# A minibinder on the surface of a PTS EIIA subunit

The surface this binder covers is built from helices and an adjoining loop, with exposed leucines and valines lying among a histidine and several arginines. It belongs to the PTS transporter subunit EIIA from Falsirhodobacter, or possibly to one domain of that protein. All structures and effects on binding here are computational predictions, with no experimental measurements behind them.

Target sequence: MTLSDLIRPEGVMLDVEVADKAALLEMLSDRAAQLWPLDRDKVLAKLIRREKLGSTGVGNGIALPHGPCAGLEAPALLFARLKPPIDFQSVDDRPVDLVLMLLLPKDNPAQHLSVLSMAARVLRQEDVAKALRHCDAEAVPGLIQRGAVAADEELRDGP

Starting binder: SKKFKSKEERLEYYIGFVIKALANKDKKLFDEAYEFFEELLATGFFDEEFKNKILNIIEELKKQQ

A model of the two together, with the target as the first chain:
């Protein structure tokens, strides 16, 4: 299972306008409930609870809002590009315009570390982030896959 | 000083520091998060299979810093 395999075409939202972090989390929860058999209010509560532990804005205009959700057998991902960027209380105080939401199965918390780490290592790649900021929706899964392949090459022993 | 409602929530809190460290290539933050994971896993709150999975992931990530 690769990170790009988890991104459905319907889960890509480009040039979205939201007023603030709270509105973003509501939009993500609404969309998640449309795409997966999940309760919108329960998803929202999980995302809010996770944000209260500390912002998921990881810097460079990127946020990884996430939370555990009951009833999932595999991670559920949504990608959003925001226009304009919003304040997210990120570590570097930069407003966020690239969002990858990750809803994670409750029964496999080791997977949380693996999936979130891969997401961070993909989106920290400047060429990937730049491409995501200017691409059409159809290109998003392929750009994520390119970033994942590059990140995996960093972990492997060379031939 | 942070109080958590469960061991799972405590784990997620420190996963957050690993994620931020990775996203910013912040070796100091990663080393701090790594030390906490070792302490958390030493508490006995998690079974051996889970501890081994987490330690394997963290050790692989450490090679990338």
């Amino acid at each position: 299972m690769t990170l790009s395999d988890l991104i459905r075409p319907e889960g890509v939202m480009l040039d979205v306008e939201v007023a603030d972090k709270a509105a973003l989390l509501e939009m993500l929860s609404d969309r998640a409930a449309q795409l997966w058999p999940l309760d919108r209010d329960k998803v929202l509560a999980k995302l809010i609870r996770r944000e209260k532990l500390g912002s998921t804005g990881v810097g460079n205009g990127i946020a990884l809002p996430h939370g555990p959700c009951a009833g999932l057998e595999a991670p559920a991902l949504l990608f959003a590009r925001l226009k304009p960027p919003i304040d997210f209380q990120s570590v570097d105080d930069r407003p966020v315009d690239l969002v990858l939401m990750l809803l994670l199965p409750k029964d496999n918390p080791a997977q949380h570390l693996s999936v979130l780490s891969m997401a961070a290592r993909v989106l920290r790649q400047e060429d990937v982030a730049k491409a995501l900021r200017h691409c059409d929706a159809e290109a998003v899964p392929g750009l994520i896959q390119r970033g994942a392949v590059a990140a995996d090459e960093e972990l492997r022993d060379g031939p | 000083s942070k109080k958590f409602k469960s061991k799972e929530e405590r784990l997620e809190y420190y996963i957050g520091f690993v994620i931020k460290a990775l996203a910013n290539k912040d070796k100091k933050l990663f080393d701090e998060a790594y030390e906490f994971f070792e302490e958390l896993l030493a508490t006995g709150f998690f079974d051996e299979e889970f501890k081994n999975k987490i330690l394997n992931i963290i050790e692989e990530l450490k090679k990338q810093q």

The binder has 65 residues and three helices. Its first helix runs across the target, touching Leu53, Val58, His112, Leu113, Leu116 and Arg124, while its third lies against the target's Pro109, Ala110, Leu113 and Ser117. Each variant makes one substitution in the binder and is compared with the baseline, the best design up to that point.

## The middle and edges of the interface

The first variant has leucine in place of Ile19, a first-helix residue that rests against the target's Leu116. It ranks lower than the starting design, and no reliable binding pose emerges. The two side chains are equally large and similarly hydrophobic, so the loss may come from moving the branch point away from the backbone.

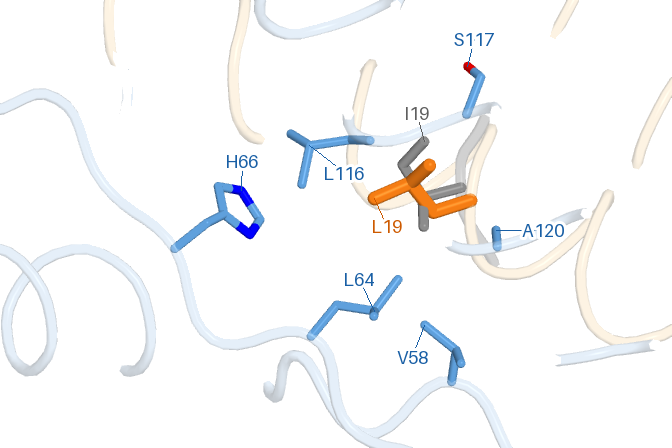
Leucine in place of Ile19 near the target's Leu116 and Ser117, with the old side chain gray, the new one orange and target residues blue. The close-ups each come from a single predicted structure, whose polar contacts are dashed; the text counts only contacts that most of the models share.

In the loop after the first helix, Lys25 lies along the target's Arg124. Leucine in place of Lys25 is predicted to impair binding, and the binder's position becomes uncertain. Removing a positive charge beside an arginine might look helpful, but a flexible, polar side chain may suit this loop better.

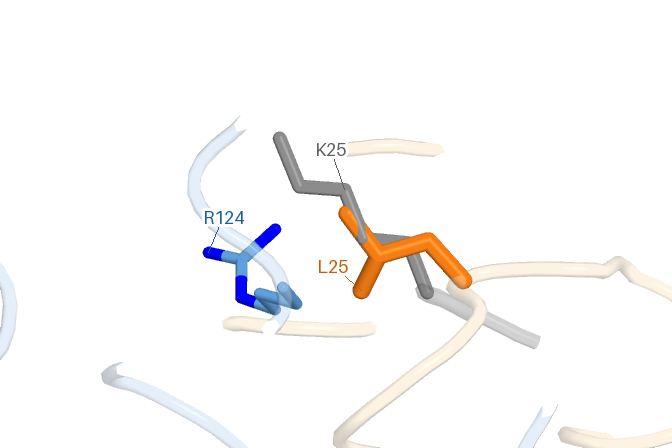
Leucine in place of Lys25, with the target's Arg124.

Next comes leucine in place of Glu60, a third-helix residue that only grazes the target's Leu155. This is predicted to be strongly deleterious, leaving no dependable model of the complex. So faint an original contact does not explain so large an effect.

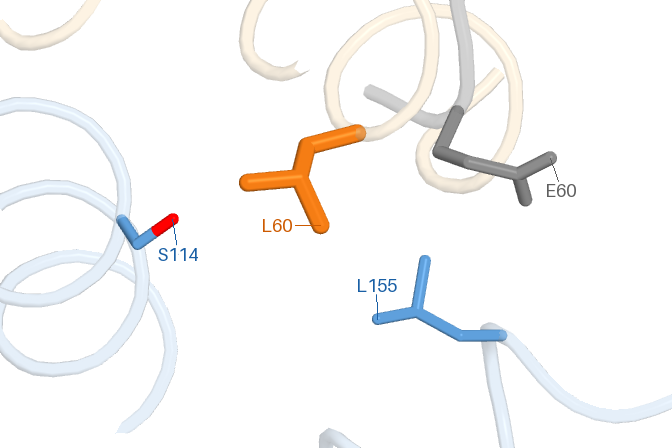
Leucine in place of Glu60, overlaid on the baseline pose, with the target's Ser114 and Leu155.

Phenylalanine in place of Tyr13 removes the hydroxyl from a first-helix ring that leans on the target's Leu53. The change is predicted to be neutral, and the baseline stays. The new ring just brushes that leucine, suggesting that neither the hydroxyl nor close packing here is essential.

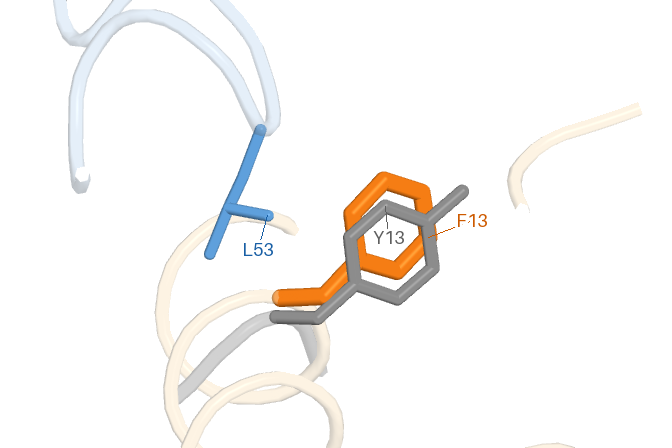
Phenylalanine in place of Tyr13, with the target's Leu53.

## Along the first helix

Near the end of this helix, Leu22 touches the target's Ser117 and hydrogen bonds through its backbone to the target's Arg124. With proline in place of Leu22, the design ranks lower and its placement is unresolved. Proline lacks an amide hydrogen and tends to distort helices, which could disturb both contacts.

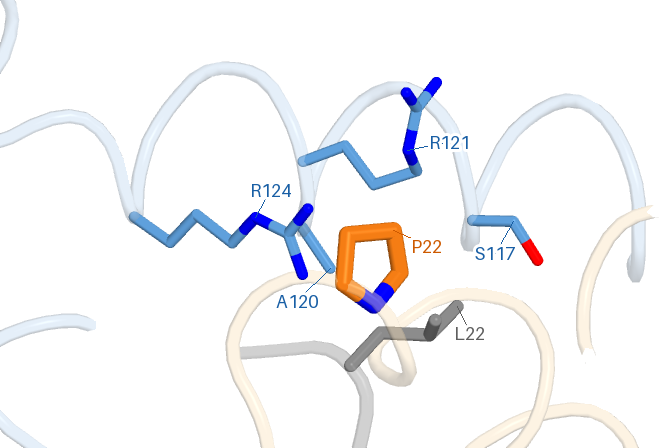
Proline in place of Leu22, overlaid on the baseline pose, with the target's Ser117, Ala120 and Arg124.

Earlier in the helix, Glu12 lies against the target's His112 and forms a hydrogen bond with it. Arginine in place of Glu12 is predicted to destabilize the complex severely, and no trustworthy pose is found. The substitution trades a hydrogen bond acceptor for a longer, positively charged donor, probably a poor partner for this histidine.

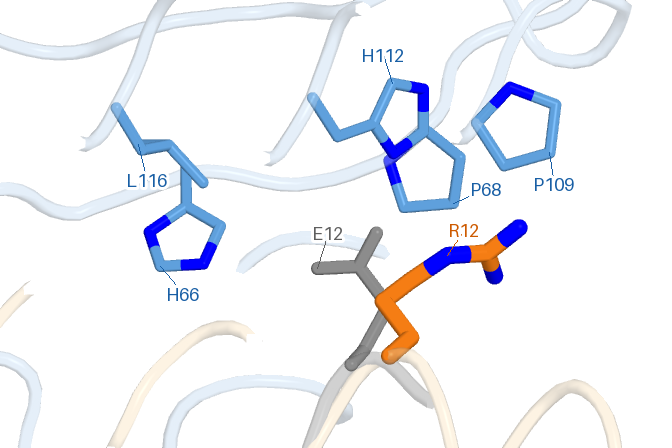
Arginine in place of Glu12, overlaid on the baseline pose, with the target's His66, Pro109 and His112.

Methionine in place of Glu12 puts an uncharged, flexible chain at the same contact with the target's His112. It ranks below the baseline, again without a clear binding arrangement. Since a neutral residue also loses ground, the carboxylate itself probably contributes something that packing alone cannot supply.

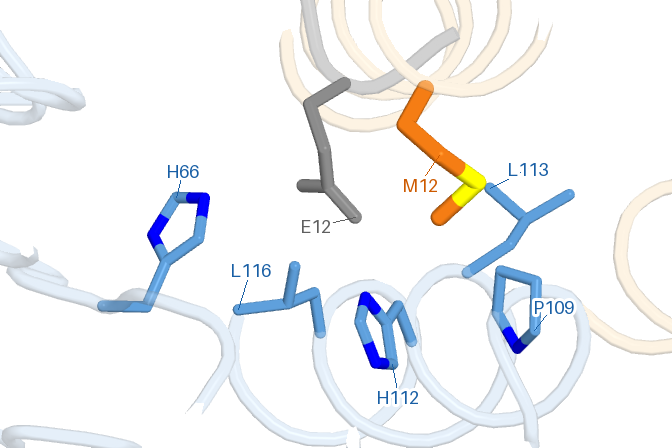
Methionine in place of Glu12, overlaid on the baseline pose, with the target's His112, Leu113 and Leu116.

Back at the contact with the target's Leu116, the next variant carries methionine in place of Ile19. Predicted binding is greatly impaired, and the model cannot place the binder with confidence. Like leucine, methionine is hydrophobic but unbranched at its beta carbon, which points toward a need for isoleucine's shape.

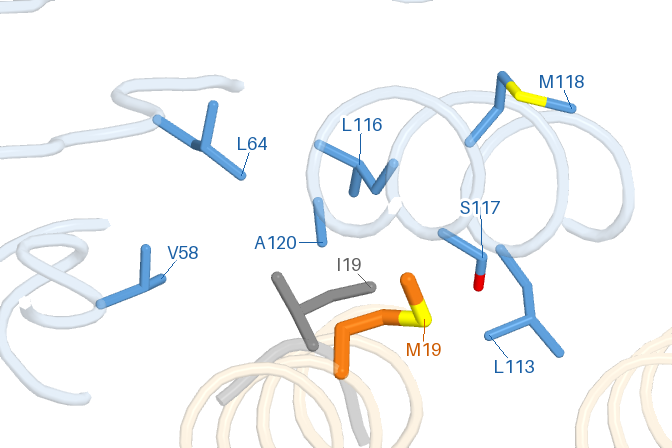
Methionine in place of Ile19, overlaid on the baseline pose, with the target's Leu64, Leu116 and Ala120.

## The second helix and the tip of the first

Tyr34, on the second helix, makes no consistent contact with the target. Valine in place of Tyr34 is predicted to be beneficial, and this variant becomes the baseline. The valine has no lasting contact either, so the interface offers no explanation. An effect on the binder's own packing is possible.

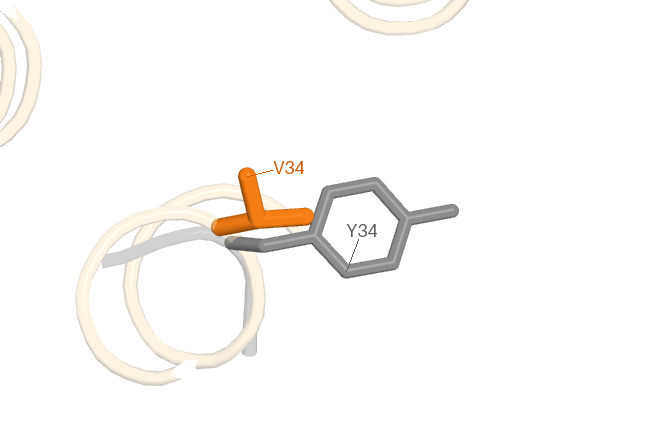
Valine in place of Tyr34, with no target residue near enough to draw.

Ala23, at the tip of the first helix, touches Val58 in the target's loop. Lysine in place of Ala23 ranks far lower and yields no convincing pose. A likely difficulty is that it brings a positive charge to hydrophobic surface close to the target's Arg124.

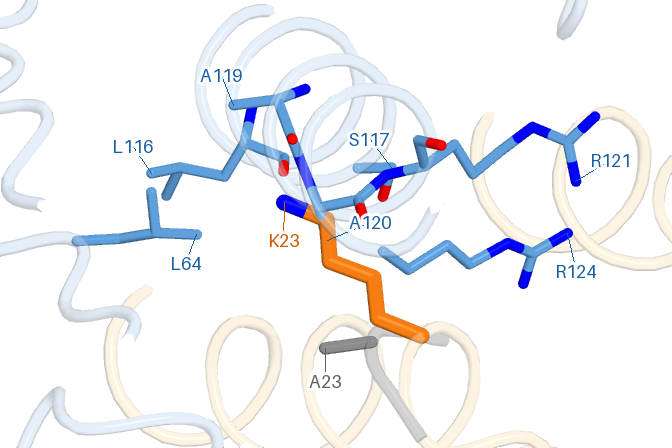
Lysine in place of Ala23, overlaid on the baseline pose, with the target's Leu64, Ala120 and Arg124.

Lysine in place of Glu38 reverses the charge of another second-helix residue with no regular target contact. The substitution is predicted to improve binding, and it joins Val34 in the baseline. The lysine also stays clear of the target. Altered electrostatics within the binder could be responsible, but the contacts do not say.

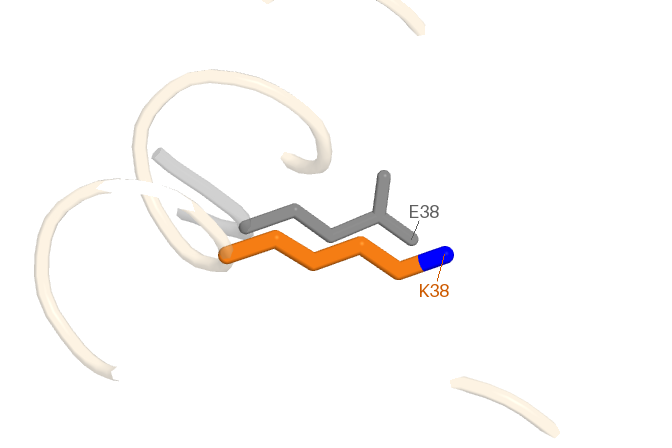
Lysine in place of Glu38, with no target residue in range.

Glycine in place of Ala23 removes the methyl group that meets the target's Val58. The predicted result is a much less stable complex. Glycine only skims the target's Val58, Asn60 and Arg124, and the binder's Lys5 is no longer close to the like-charged Arg49 of the target. Any relief from that separation is probably outweighed by lost packing and glycine's weak tendency to form helix.

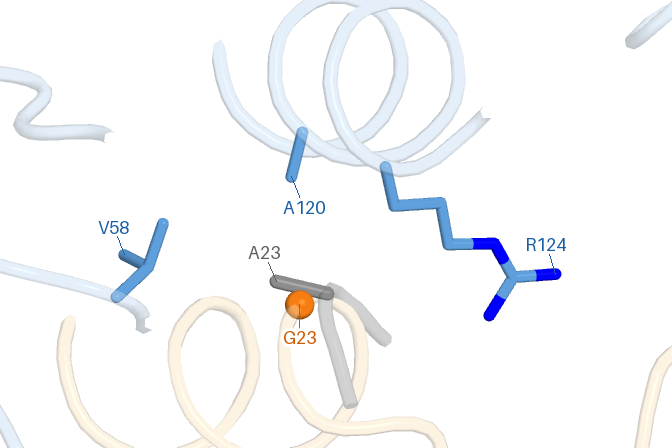
Glycine in place of Ala23, with the target's Val58, Ala120 and Arg124.

## From the N-terminus down the first helix

Glu9 forms a salt bridge with the target's Arg49 and lies against both that residue and the target's Leu53. Isoleucine in place of Glu9 is predicted to be deleterious. It keeps the leucine contact but loses the arginine. The binder's Glu12 and Ile15 also stop packing against the target's His112, and its Tyr13 leaves the target's Leu53, so the salt bridge may help seat this whole stretch of helix.

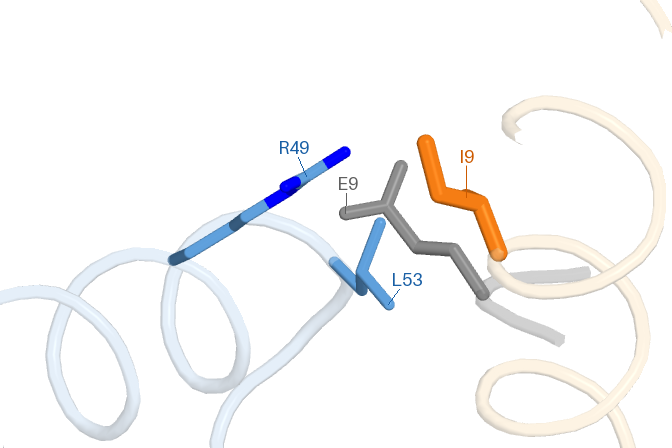
Isoleucine in place of Glu9, with the target's Arg49 and Leu53.

Phenylalanine in place of Ile19 brings an aromatic ring to the spot that touches the target's Leu116. This variant ranks far below the baseline, with no well-defined pose. Leucine, methionine and phenylalanine all fall short here, suggesting a site that selects for compact, beta-branched shape as well as hydrophobicity.

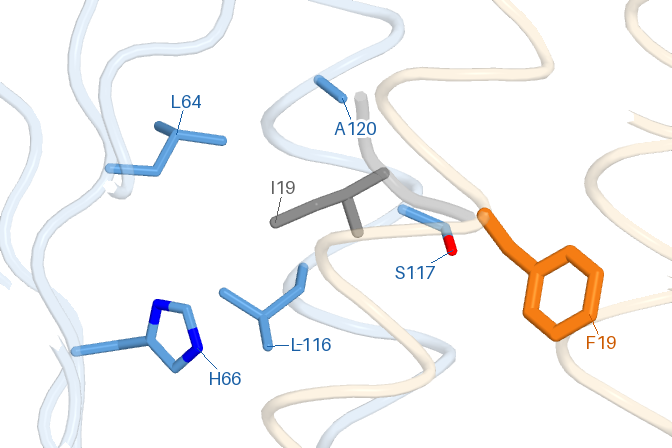
Phenylalanine in place of Ile19, overlaid on the baseline pose, with the target's Leu64, His66 and Leu116.

In the N-terminal loop, Lys2 donates a hydrogen bond to the backbone of the target's Leu53. Arginine in place of Lys2 leaves predicted binding essentially unchanged, so lysine is retained. Arginine makes the same bond, and either long donor appears able to do the job.

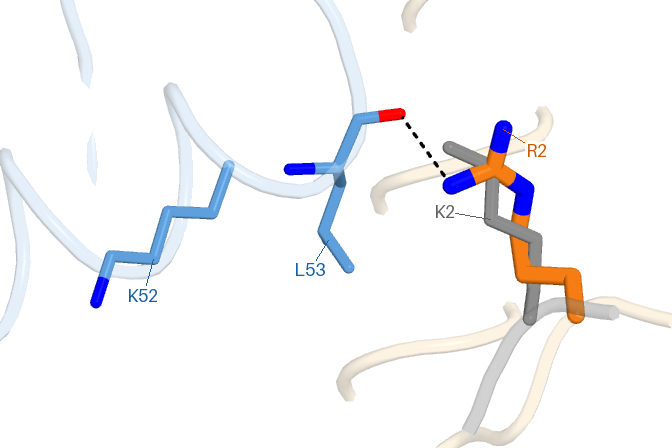
Arginine in place of Lys2, with the target's Lys52 and Leu53.

Another variant has proline in place of Glu12, the hydrogen bond partner of the target's His112. It is predicted to impair binding sharply, and the docking geometry is uncertain. Proline removes the carboxylate, as arginine and methionine do, and probably adds a kink to the helix.

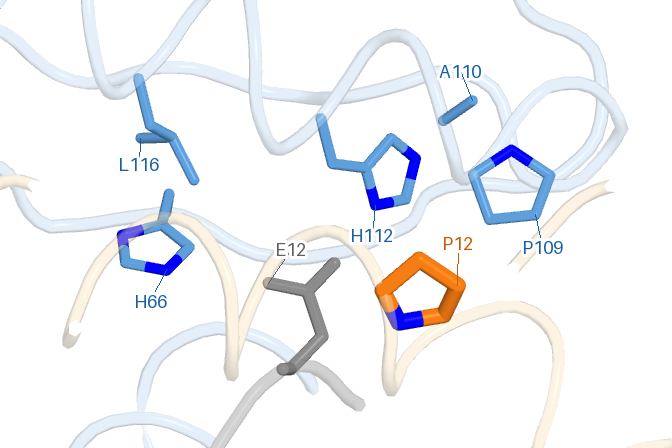
Proline in place of Glu12, overlaid on the baseline pose, with the target's Pro109, His112 and Leu116.

In the current baseline, Ile15 nestles among the target's His112, Leu113 and Leu116. Valine in place of Ile15, a side chain just one carbon smaller, ranks much lower. Only the contact with the target's Leu113 survives. Valine keeps the beta branch but seems too short to span the patch.

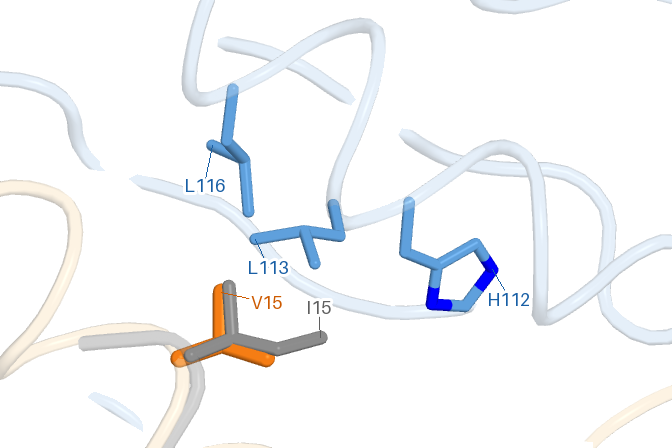
Valine in place of Ile15, with the target's His112, Leu113 and Leu116.

## Beside the target's Val58 loop

Lysine in place of Ala23 comes up again at the contact with the target's Val58, this time in a baseline that includes Lys38. Once more it is predicted to be strongly deleterious, and no reliable pose results. The agreement across both backgrounds suggests a local problem, plausibly the charge.

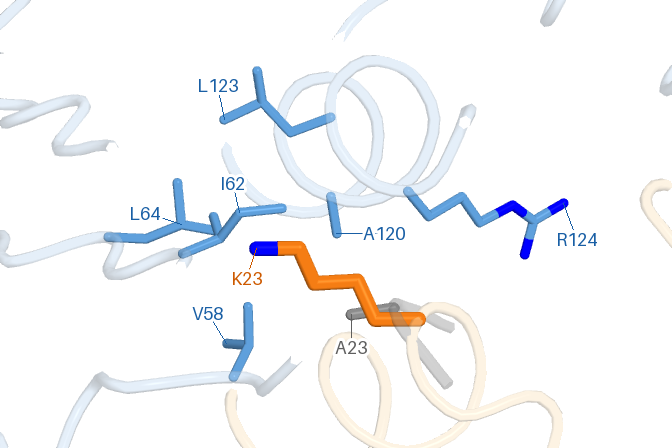
Lysine in place of Ala23, overlaid on the baseline pose, with the target's Val58, Ile62, Leu123 and Arg124.

Phenylalanine in place of Ala23 sets a large, uncharged ring where the methyl group touches the target's Val58. It is predicted to stabilize the complex greatly and becomes the baseline. The residue keeps that contact and reaches the target's Gly59, Asn60, Ile62, Ala120, Leu123 and Arg124. Elsewhere, the binder's Ile19 gains contact with the target's Ser117, and its Ile57 with the target's Ala110.

The ring appears to fill a pocket between loop and helix that alanine leaves mostly empty. That would fit the other substitutions here: glycine fills even less, while lysine has the length but brings an unsuitable charge.

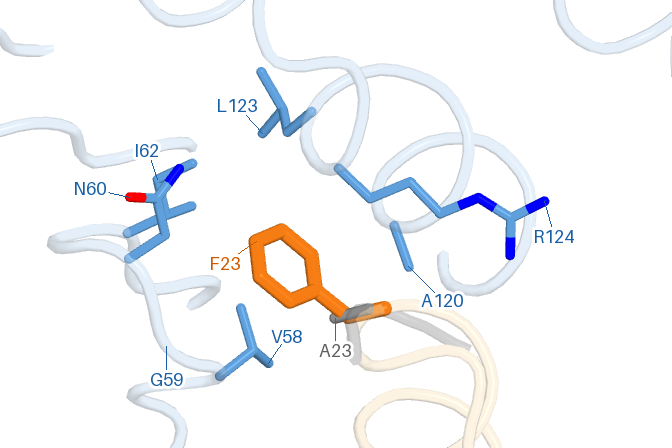
Phenylalanine in place of Ala23, with the target's Val58, Gly59, Asn60, Ile62, Ala120, Leu123 and Arg124.

## The whole interface

The best design overall carries Phe23, Val34 and Lys38. It ranks far higher than the starting binder, and its interface is predicted with confidence.

Final binder: SKKFKSKEERLEYYIGFVIKALFNKDKKLFDEAVEFFKELLATGFFDEEFKNKILNIIEELKKQQ

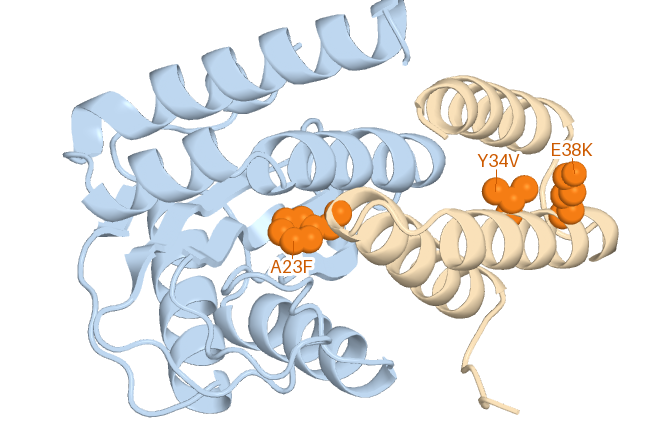
The final complex, with the target pale blue, the binder pale orange and the side chains that differ from the start as orange spheres.

Against this target, the predictions favor a helix that presents closely fitted hydrophobic side chains. Binder position 23 does best with phenylalanine, in the pocket lined by the target's Val58, Ile62, Ala120 and Leu123. Isoleucine is preferred at binder positions 15 and 19, over the target's Leu113 and Leu116, where even conservative substitutions rank lower. The binder's Phe50, Ile54, Ile57 and Leu61 extend this hydrophobic face in the model, though no variant tests them.

Around that core, the predictions favor glutamate at binder positions 9 and 12, facing the target's Arg49 and His112. Binder position 2 accepts lysine or arginine, and position 13 either tyrosine or phenylalanine. Away from the target, Val34 and Lys38 are preferred for reasons that remain unclear.

The changes to avoid in the binder, by these predictions, are lysine or glycine at position 23, a shorter side chain at 15, a reshaped one at 19, loss of the glutamate at 9 or 12, proline in the first helix, and leucine in place of the peripheral Lys25 or Glu60.